# Reading a nanobody interface with an ArsR family regulator

The target is a DNA-binding ArsR family transcriptional regulator from Actinomycetes: MTATDPRLRAMAHPVRLRMLSLMWSAPLSAAELARELDISHALASQHLRKLDTAGFVELVEVRAHRGGRERRYRTVRGTPLSDEQVGTPLVAESLAHNLRERAARRTRATAGVTTDAELWVAPEVWDDVRQRLAALMADLHDAAQVPHAPGTVRVGTTLMAFLLDEPTPAQSSRA

The starting nanobody: EVQLVESGGGLVQAGGSLRLSCVASGIDFSFDGAAWYRQPPGNERDWVATIYLTYIEYADSVKGRFTVSRDNAKNTLYLQMNSLEPEDTATYYCWDFDDDIWGQGTLVTVSS

Co-folded model of the target and the binder:
């Protein structure tokens, strides 16, 4: 419903999540973000200010030119929120929105990965898989180039994987 | 500058209907979490309904009678209130989750 952490509030928005992804591989200005997201410059500036105030982005360059100054921001490495904080329903709702929007723009007849599962596995299997998924996503993020770089493809990914709240049956044995 | 302005309040007989509007400026309301609250005379502000993307929730006291919706083209949030009861008499407020900003309110009076 309403987030209790102001930083979580700043992140739990589908447009701001997309901005964070765009500013991951390269510093961008409000004007560049507005064009990439097809939103007004004013709206991009408002979202960018919210992300900056909450500590999710940092100013890394001010480019001077004859017509003024252009501030460029990059997503801060190492989120200020824990995994448990980002697993809230508001963040999940924002990710679901972005998933639906990205799926509508999927290139037809191309390879992709689709999975939907609710599985019971040993705890050590889950720990291993969780760590490998995190590492794989980090590799993808580290390989990302500036938007529209020649020879690249545009990849949309949305991932959440977590334990479900389901009480383990009480272990009891009678001697 | 984000500004919320409610309208559509007034006097209505019990069993009647009203549609409240909340017009936002300075922000794209389509993606913002938003809510309706109401403050009955002499009482504290009570939550009525929340909308955030596809997530919609209502207070038990209005469920089935009130419907929240939005019109992206008009940057407007609505509260359709049907089967109004005297207990629904209150000043109704629009609240934007994203900027934590309230409108000035619109008075709804339900007479028997």

The target's site includes basic Arg9, Arg16 and Lys50, a stretch from Ala12 to Val15, and a helical face bearing Leu90, Glu93, Ser94 and His97. Numbering is sequential along each chain rather than by an antibody scheme.

Every structure and binding verdict here is computed, not measured. Each candidate is compared with the baseline, the best design so far. Substituted residues are the binder's, and the partners they touch are the target's.

## 1. Positions 53, 99 and 100

What follows from tyrosine in place of Leu53, serine in place of Asp99 and lysine in place of Asp100? The CDR2 leucine touches Pro14, Glu93 and His97; the CDR3 aspartates pair with Lys50 and Arg9, respectively.

Prediction: Binding is weaker, with no reliable pose. Lost charge pairing may contribute, but the substitutions cannot be separated.

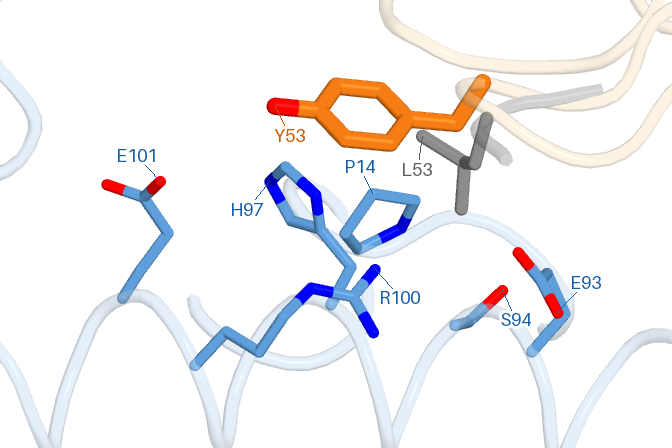
Tyrosine in place of Leu53, overlaid on the baseline pose near Pro14, Glu93 and His97, with the old side chain gray, the new orange and target residues blue. Only one of the repeated predictions is pictured each time, with dashes for its possible hydrogen bonds; a bond that most other predictions lack is treated as absent in the text.

## 2. Position 57

How does lysine fare in place of Glu57, a CDR2 residue that only grazes Met1?

Prediction: Binding is essentially unchanged, and the baseline stays. Lysine finds no lasting partner, suggesting that charge here matters little in this pose.

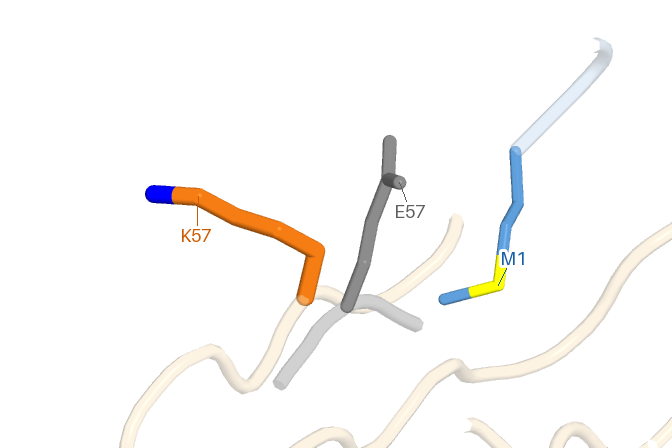
Lysine in place of Glu57, near Met1.

## 3. Positions 53, 55 and 97

What about phenylalanine in place of Leu53, histidine in place of Tyr55 and isoleucine in place of Phe97? Leu53 and Tyr55 both touch Glu93, while Phe97 in CDR3 meets Ala3, Arg9 and Leu90.

Prediction: This candidate is less likely to bind, by the model. Its placement is uncertain, so contacts cannot identify the cause.

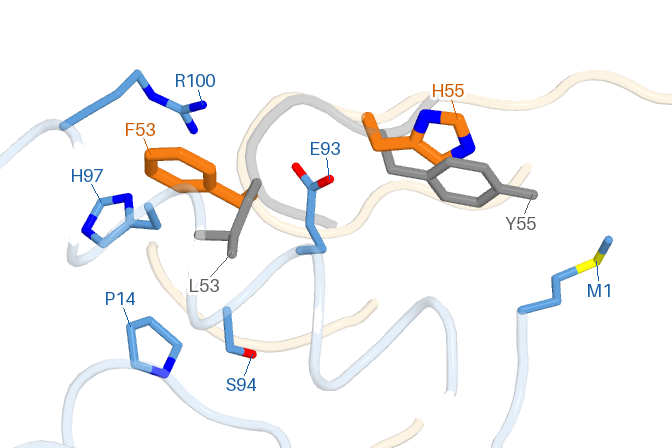
Phenylalanine in place of Leu53 and histidine in place of Tyr55, overlaid on the baseline pose near Pro14, Glu93 and His97.

## 4. Position 31

Phe31 in CDR1 rests against His13, Pro14, Val15 and His97. What does leucine in its place do?

Prediction: The substitution is predicted to boost binding and joins the baseline. Leucine retains only His13, while the binder's Tyr37 gains a hydrogen bond to Met1's backbone. A smaller side chain may let the binder settle better, though the contacts offer no clear explanation.

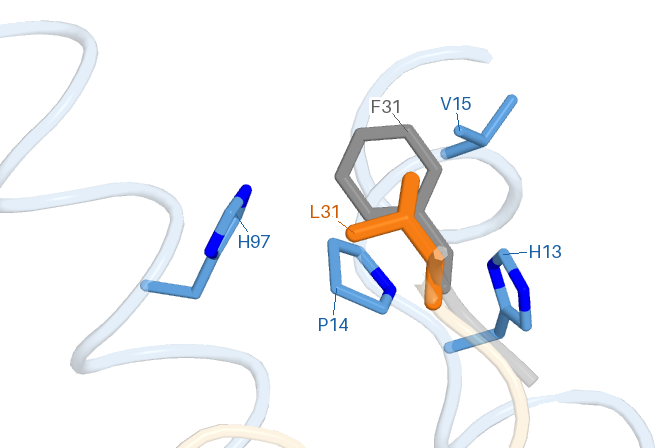
Leucine in place of Phe31, with His13, Pro14, Val15 and His97.

## 5. Position 54

What happens with tryptophan in place of Thr54, which hydrogen-bonds to Glu93 from CDR2?

Prediction: Binding is much weaker, and no dependable pose emerges. The bulky ring probably fits poorly where a small hydroxyl-bearing side chain meets the carboxylate.

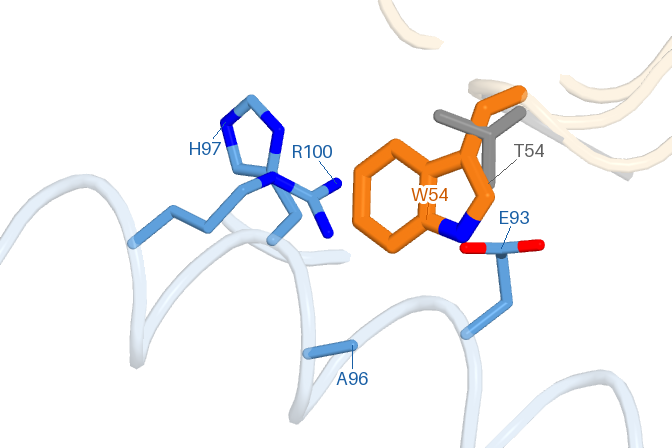
Tryptophan in place of Thr54, overlaid on the baseline pose near Glu93, His97 and Arg100.

## 6. Position 100

Asp100 forms a salt bridge with Arg9. What is the effect of glutamine in its place?

Prediction: Binding holds about level, so aspartate stays. Glutamine hydrogen-bonds to Arg9 and lies against it, apparently an adequate replacement, although hydrogen bonds from the binder's Tyr37 and Phe97 disappear.

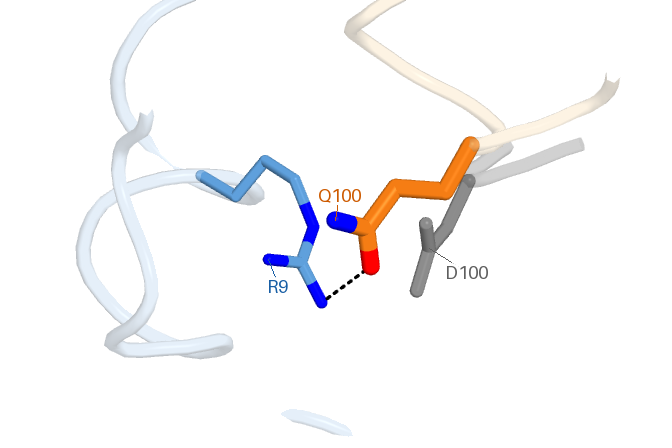
Glutamine in place of Asp100, beside Arg9.

## 7. Position 53

How does proline do in place of Leu53, which nestles against Pro14, Glu93 and His97?

Prediction: Binding drops sharply, with no trustworthy pose. Proline likely reaches too little of this surface and may distort CDR2.

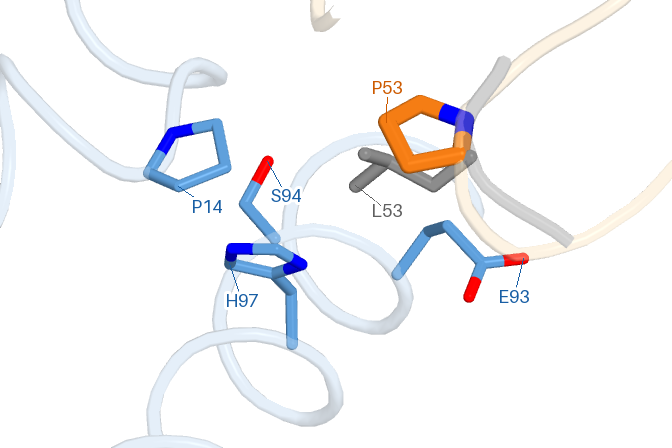
Proline in place of Leu53, overlaid on the baseline pose near Pro14, Glu93 and His97.

## 8. Positions 26, 54 and 97

What comes of histidine in place of Gly26, tyrosine in place of Thr54 and valine in place of Phe97? Gly26 in CDR1 bonds to Gln46 through its backbone, Thr54 bonds to Glu93, and Phe97 contacts Arg9 and Leu90.

Prediction: The candidate is far less likely to bind, by the model, and lacks a settled pose. A large ring at 54 echoes candidate 5, but the other substitutions may also contribute.

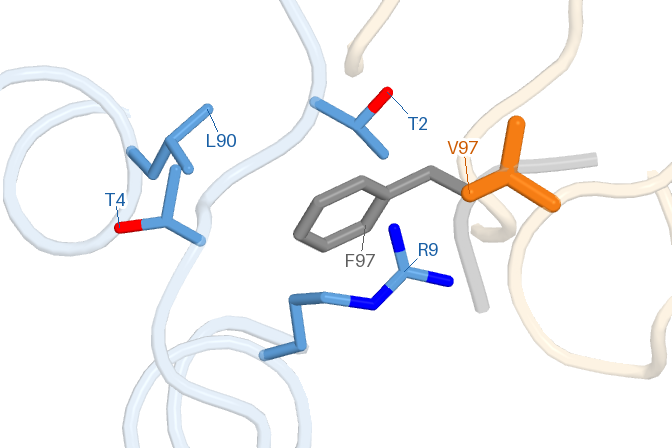
Valine in place of Phe97, near Arg9 and Leu90.

## 9. Positions 52, 97 and 99

What about asparagine in place of Tyr52, glutamate in place of Phe97 and glutamate in place of Asp99? Tyr52 in CDR2 lies against Leu90 and Glu93 and hydrogen-bonds to Ser94 and Ala12's backbone. Phe97 touches Arg9 and Leu90; Asp99 pairs with Lys50.

Prediction: Binding is far weaker, and the model cannot place the binder reliably. Losing the tyrosine is a plausible cause, though not isolated here.

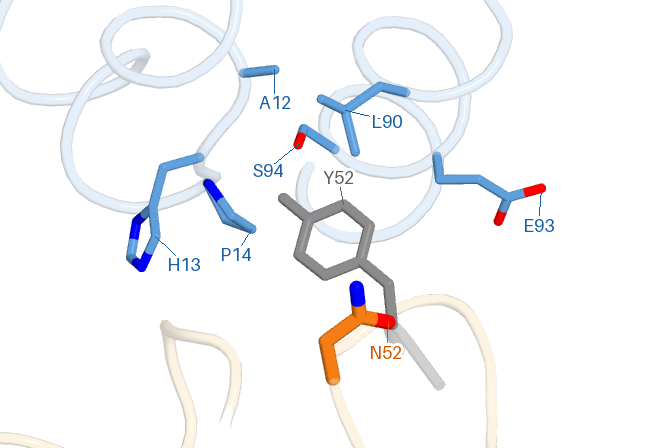
Asparagine in place of Tyr52, near Ala12, Leu90, Glu93 and Ser94.

## 10. Position 52

What does alanine alone do in place of Tyr52, the residue linking Ala12 with the Leu90 helix?

Prediction: It is predicted to diminish binding, leaving the pose uncertain. Ring and hydroxyl go together, so either could be the important loss.

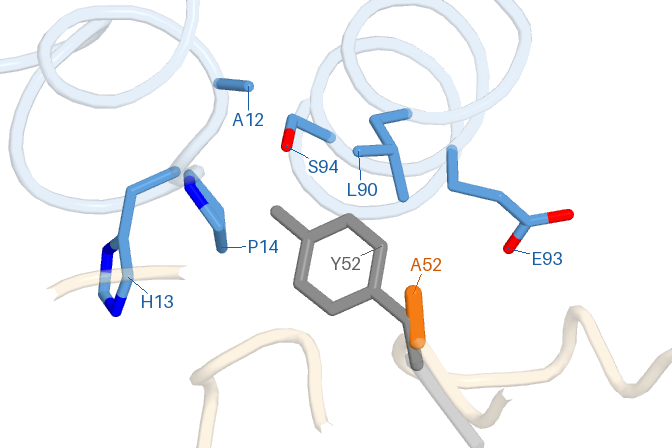
Alanine in place of Tyr52, near Ala12, Leu90, Glu93 and Ser94.

## 11. Positions 33, 53 and 99

What follows from leucine in place of Gly33, phenylalanine in place of Leu53 and leucine in place of Asp99? Gly33 in CDR1 has no stable partner, Leu53 touches Pro14, Glu93 and His97, and Asp99 pairs with Lys50.

Prediction: Binding is much stronger, and all three enter the baseline. The pose shifts: Leu33 reaches Leu90, Phe53 keeps its predecessor's partners, and Leu99's backbone bonds to Gln46. The binder's Tyr55 also gains Leu90, while Phe97 leaves it. Added nonpolar contact may outweigh the lost salt bridge, but this candidate cannot apportion credit.

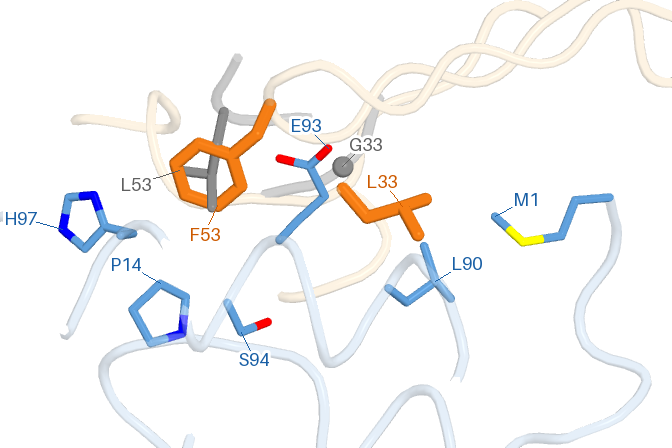
Phenylalanine in place of Leu53 and leucine in place of Gly33, with Pro14, Leu90, Glu93 and His97.

## 12. Position 55

Tyr55 now covers Pro89, Leu90 and Glu93, and its backbone bonds to Glu93. How does proline fare in its place?

Prediction: Binding weakens greatly, with no credible pose. Proline lacks both the aromatic surface and a backbone NH, and either loss could matter.

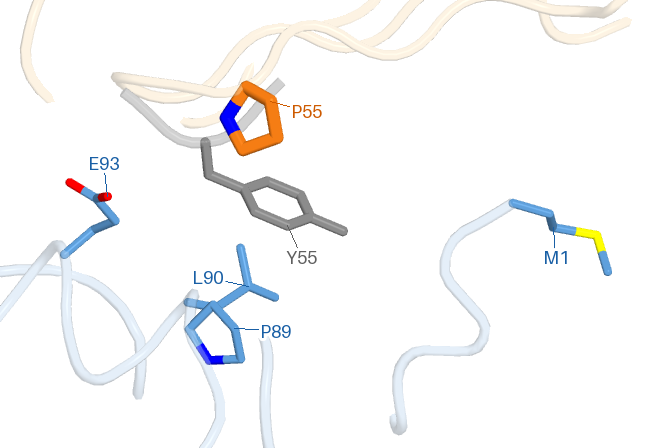
Proline in place of Tyr55, near Pro89, Leu90 and Glu93.

## 13. Position 98

What happens with glutamine in place of Asp98, which touches His13 and forms a salt bridge with Arg16 from CDR3?

Prediction: Predicted binding is much weaker. Glutamine hydrogen-bonds to Arg16 and His47 and touches Lys50, while the binder's Leu99 loses Gln46. Neutral contacts apparently cannot replace the negative charge here.

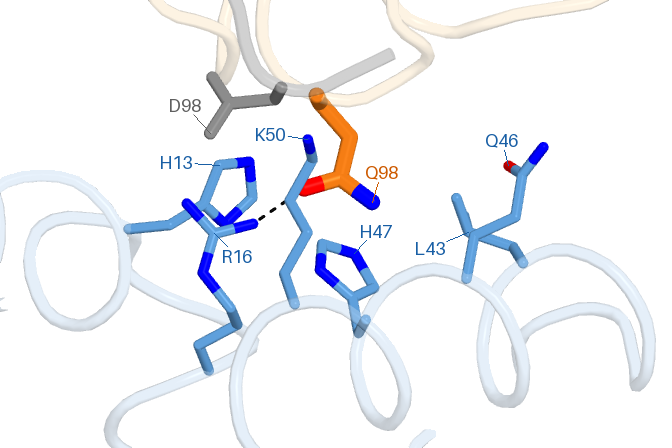
Glutamine in place of Asp98, with His13, Arg16, His47 and Lys50.

## 14. Position 97

Phe97 now lies against Arg9, its backbone bonded to Lys50. What does glutamate in its place do?

Prediction: The candidate is more likely to bind, by the model, and becomes the baseline. Glutamate stays against Arg9 and adds a salt bridge to it, probably outweighing lost backbone bonds here and at the binder's Tyr55. Candidate 9 carried the same substitution, but with different companions and before the pose shifted.

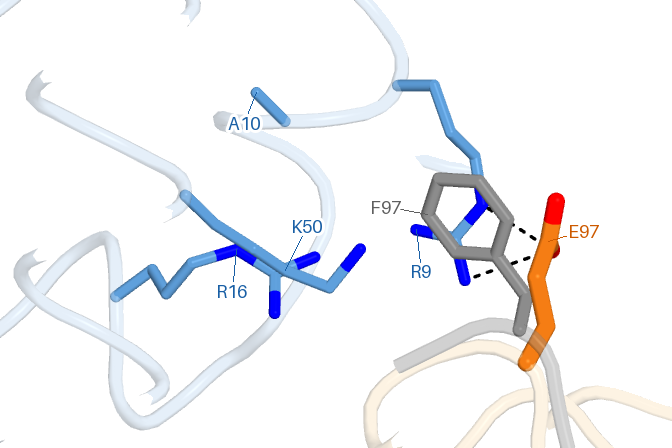
Glutamate in place of Phe97, with Arg9, Arg16 and Lys50.

## 15. Position 52

What is the effect of phenylalanine in place of Tyr52, which hydrogen-bonds to Ala12 and Ser94?

Prediction: Binding barely moves, and tyrosine stays. Those bonds vanish, as do some binder contacts with Met1 and Thr2, but the ring still meets Leu90 and Glu93. The hydroxyl seems dispensable.

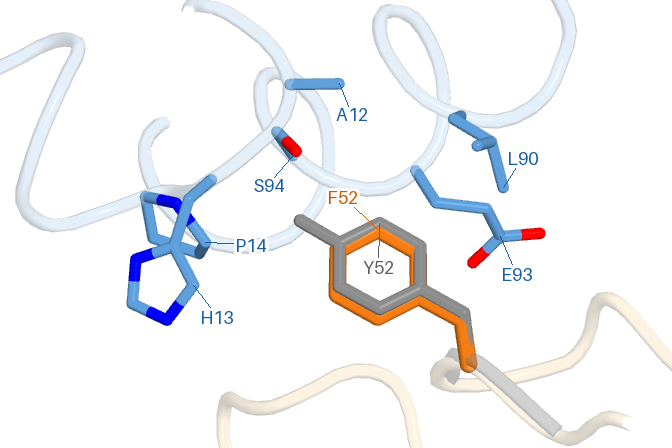
Phenylalanine in place of Tyr52, with Ala12, Leu90, Glu93 and Ser94.

## 16. Position 53

What about leucine back in place of Phe53, which spans Pro14, Glu93 and His97?

Prediction: The reversal is predicted to diminish binding. Leucine keeps Glu93 and His97 but loses Pro14, which the binder's Tyr52 picks up. This isolates a benefit of phenylalanine in this baseline, probably from its broader surface.

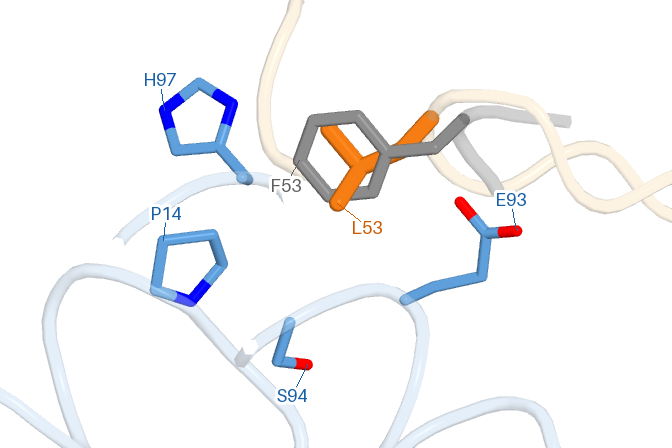
Leucine in place of Phe53, with Pro14, Glu93 and His97.

## 17. Position 52

How does threonine fare in place of Tyr52, with its contacts to Ala12, Leu90, Glu93 and Ser94?

Prediction: Binding falls steeply, and no convincing pose remains. Alongside the alanine and phenylalanine results, this suggests that the ring is what counts.

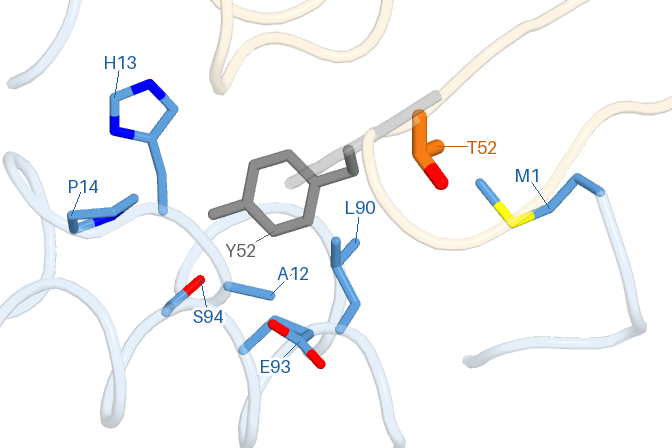
Threonine in place of Tyr52, near Ala12, Leu90, Glu93 and Ser94.

## 18. Positions 32, 53 and 98

What comes of threonine in place of Asp32, asparagine in place of Phe53 and glutamine in place of Asp98? Asp32 in CDR1 bonds to His13, Phe53 spans Pro14, Glu93 and His97, and Asp98 now pairs with Arg9 and Arg16.

Prediction: Binding is weaker. Thr32 has no steady partner, Asn53 keeps only Glu93, and Gln98 trades the salt bridges for His13, Leu43 and His47 contacts. The losses at 53 and 98 fit earlier results; the effect of Thr32 is unresolved.

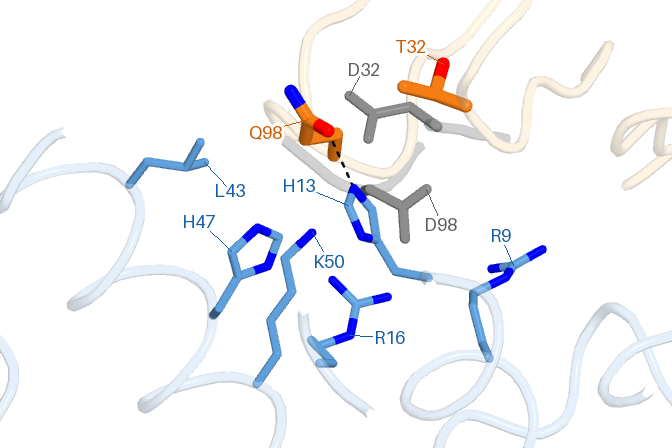
Glutamine in place of Asp98 and threonine in place of Asp32, with Arg9, His13 and Arg16.

## What this target wants

Candidate 14 is the best overall, with far stronger predicted binding than the start and a confidently modelled interface. It carries Leu31, Leu33, Phe53, Glu97 and Leu99: EVQLVESGGGLVQAGGSLRLSCVASGIDFSLDLAAWYRQPPGNERDWVATIYFTYIEYADSVKGRFTVSRDNAKNTLYLQMNSLEPEDTATYYCWDEDLDIWGQGTLVTVSS

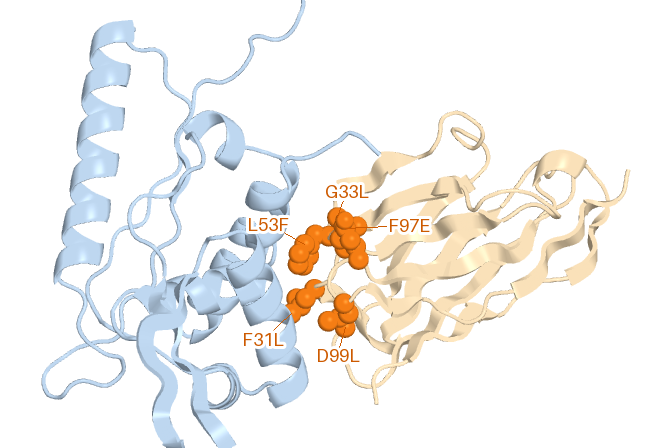
The final complex, with the target pale blue, the binder pale orange and side chains that differ from the start as orange spheres.

The predictions favor aromatic CDR2 side chains against the target's helical face: tyrosine or phenylalanine at 52 by Leu90, phenylalanine at 53 across Pro14 and His97, and the retained Tyr55 over Pro89 and Leu90. Small, polar Thr54 suits Glu93. In CDR3 they favor acids, Glu97 and Asp98, facing the target's Arg9 and Arg16.

Leucine is preferred to phenylalanine at binder position 31. Leu33 and Leu99 belong to the favored design but are never tested alone, and positions 57 and 100 tolerate the substitutions tried. The predictions argue against small residues at 52, bulky rings at 54, proline at 53 or 55, and removing the charge at 98.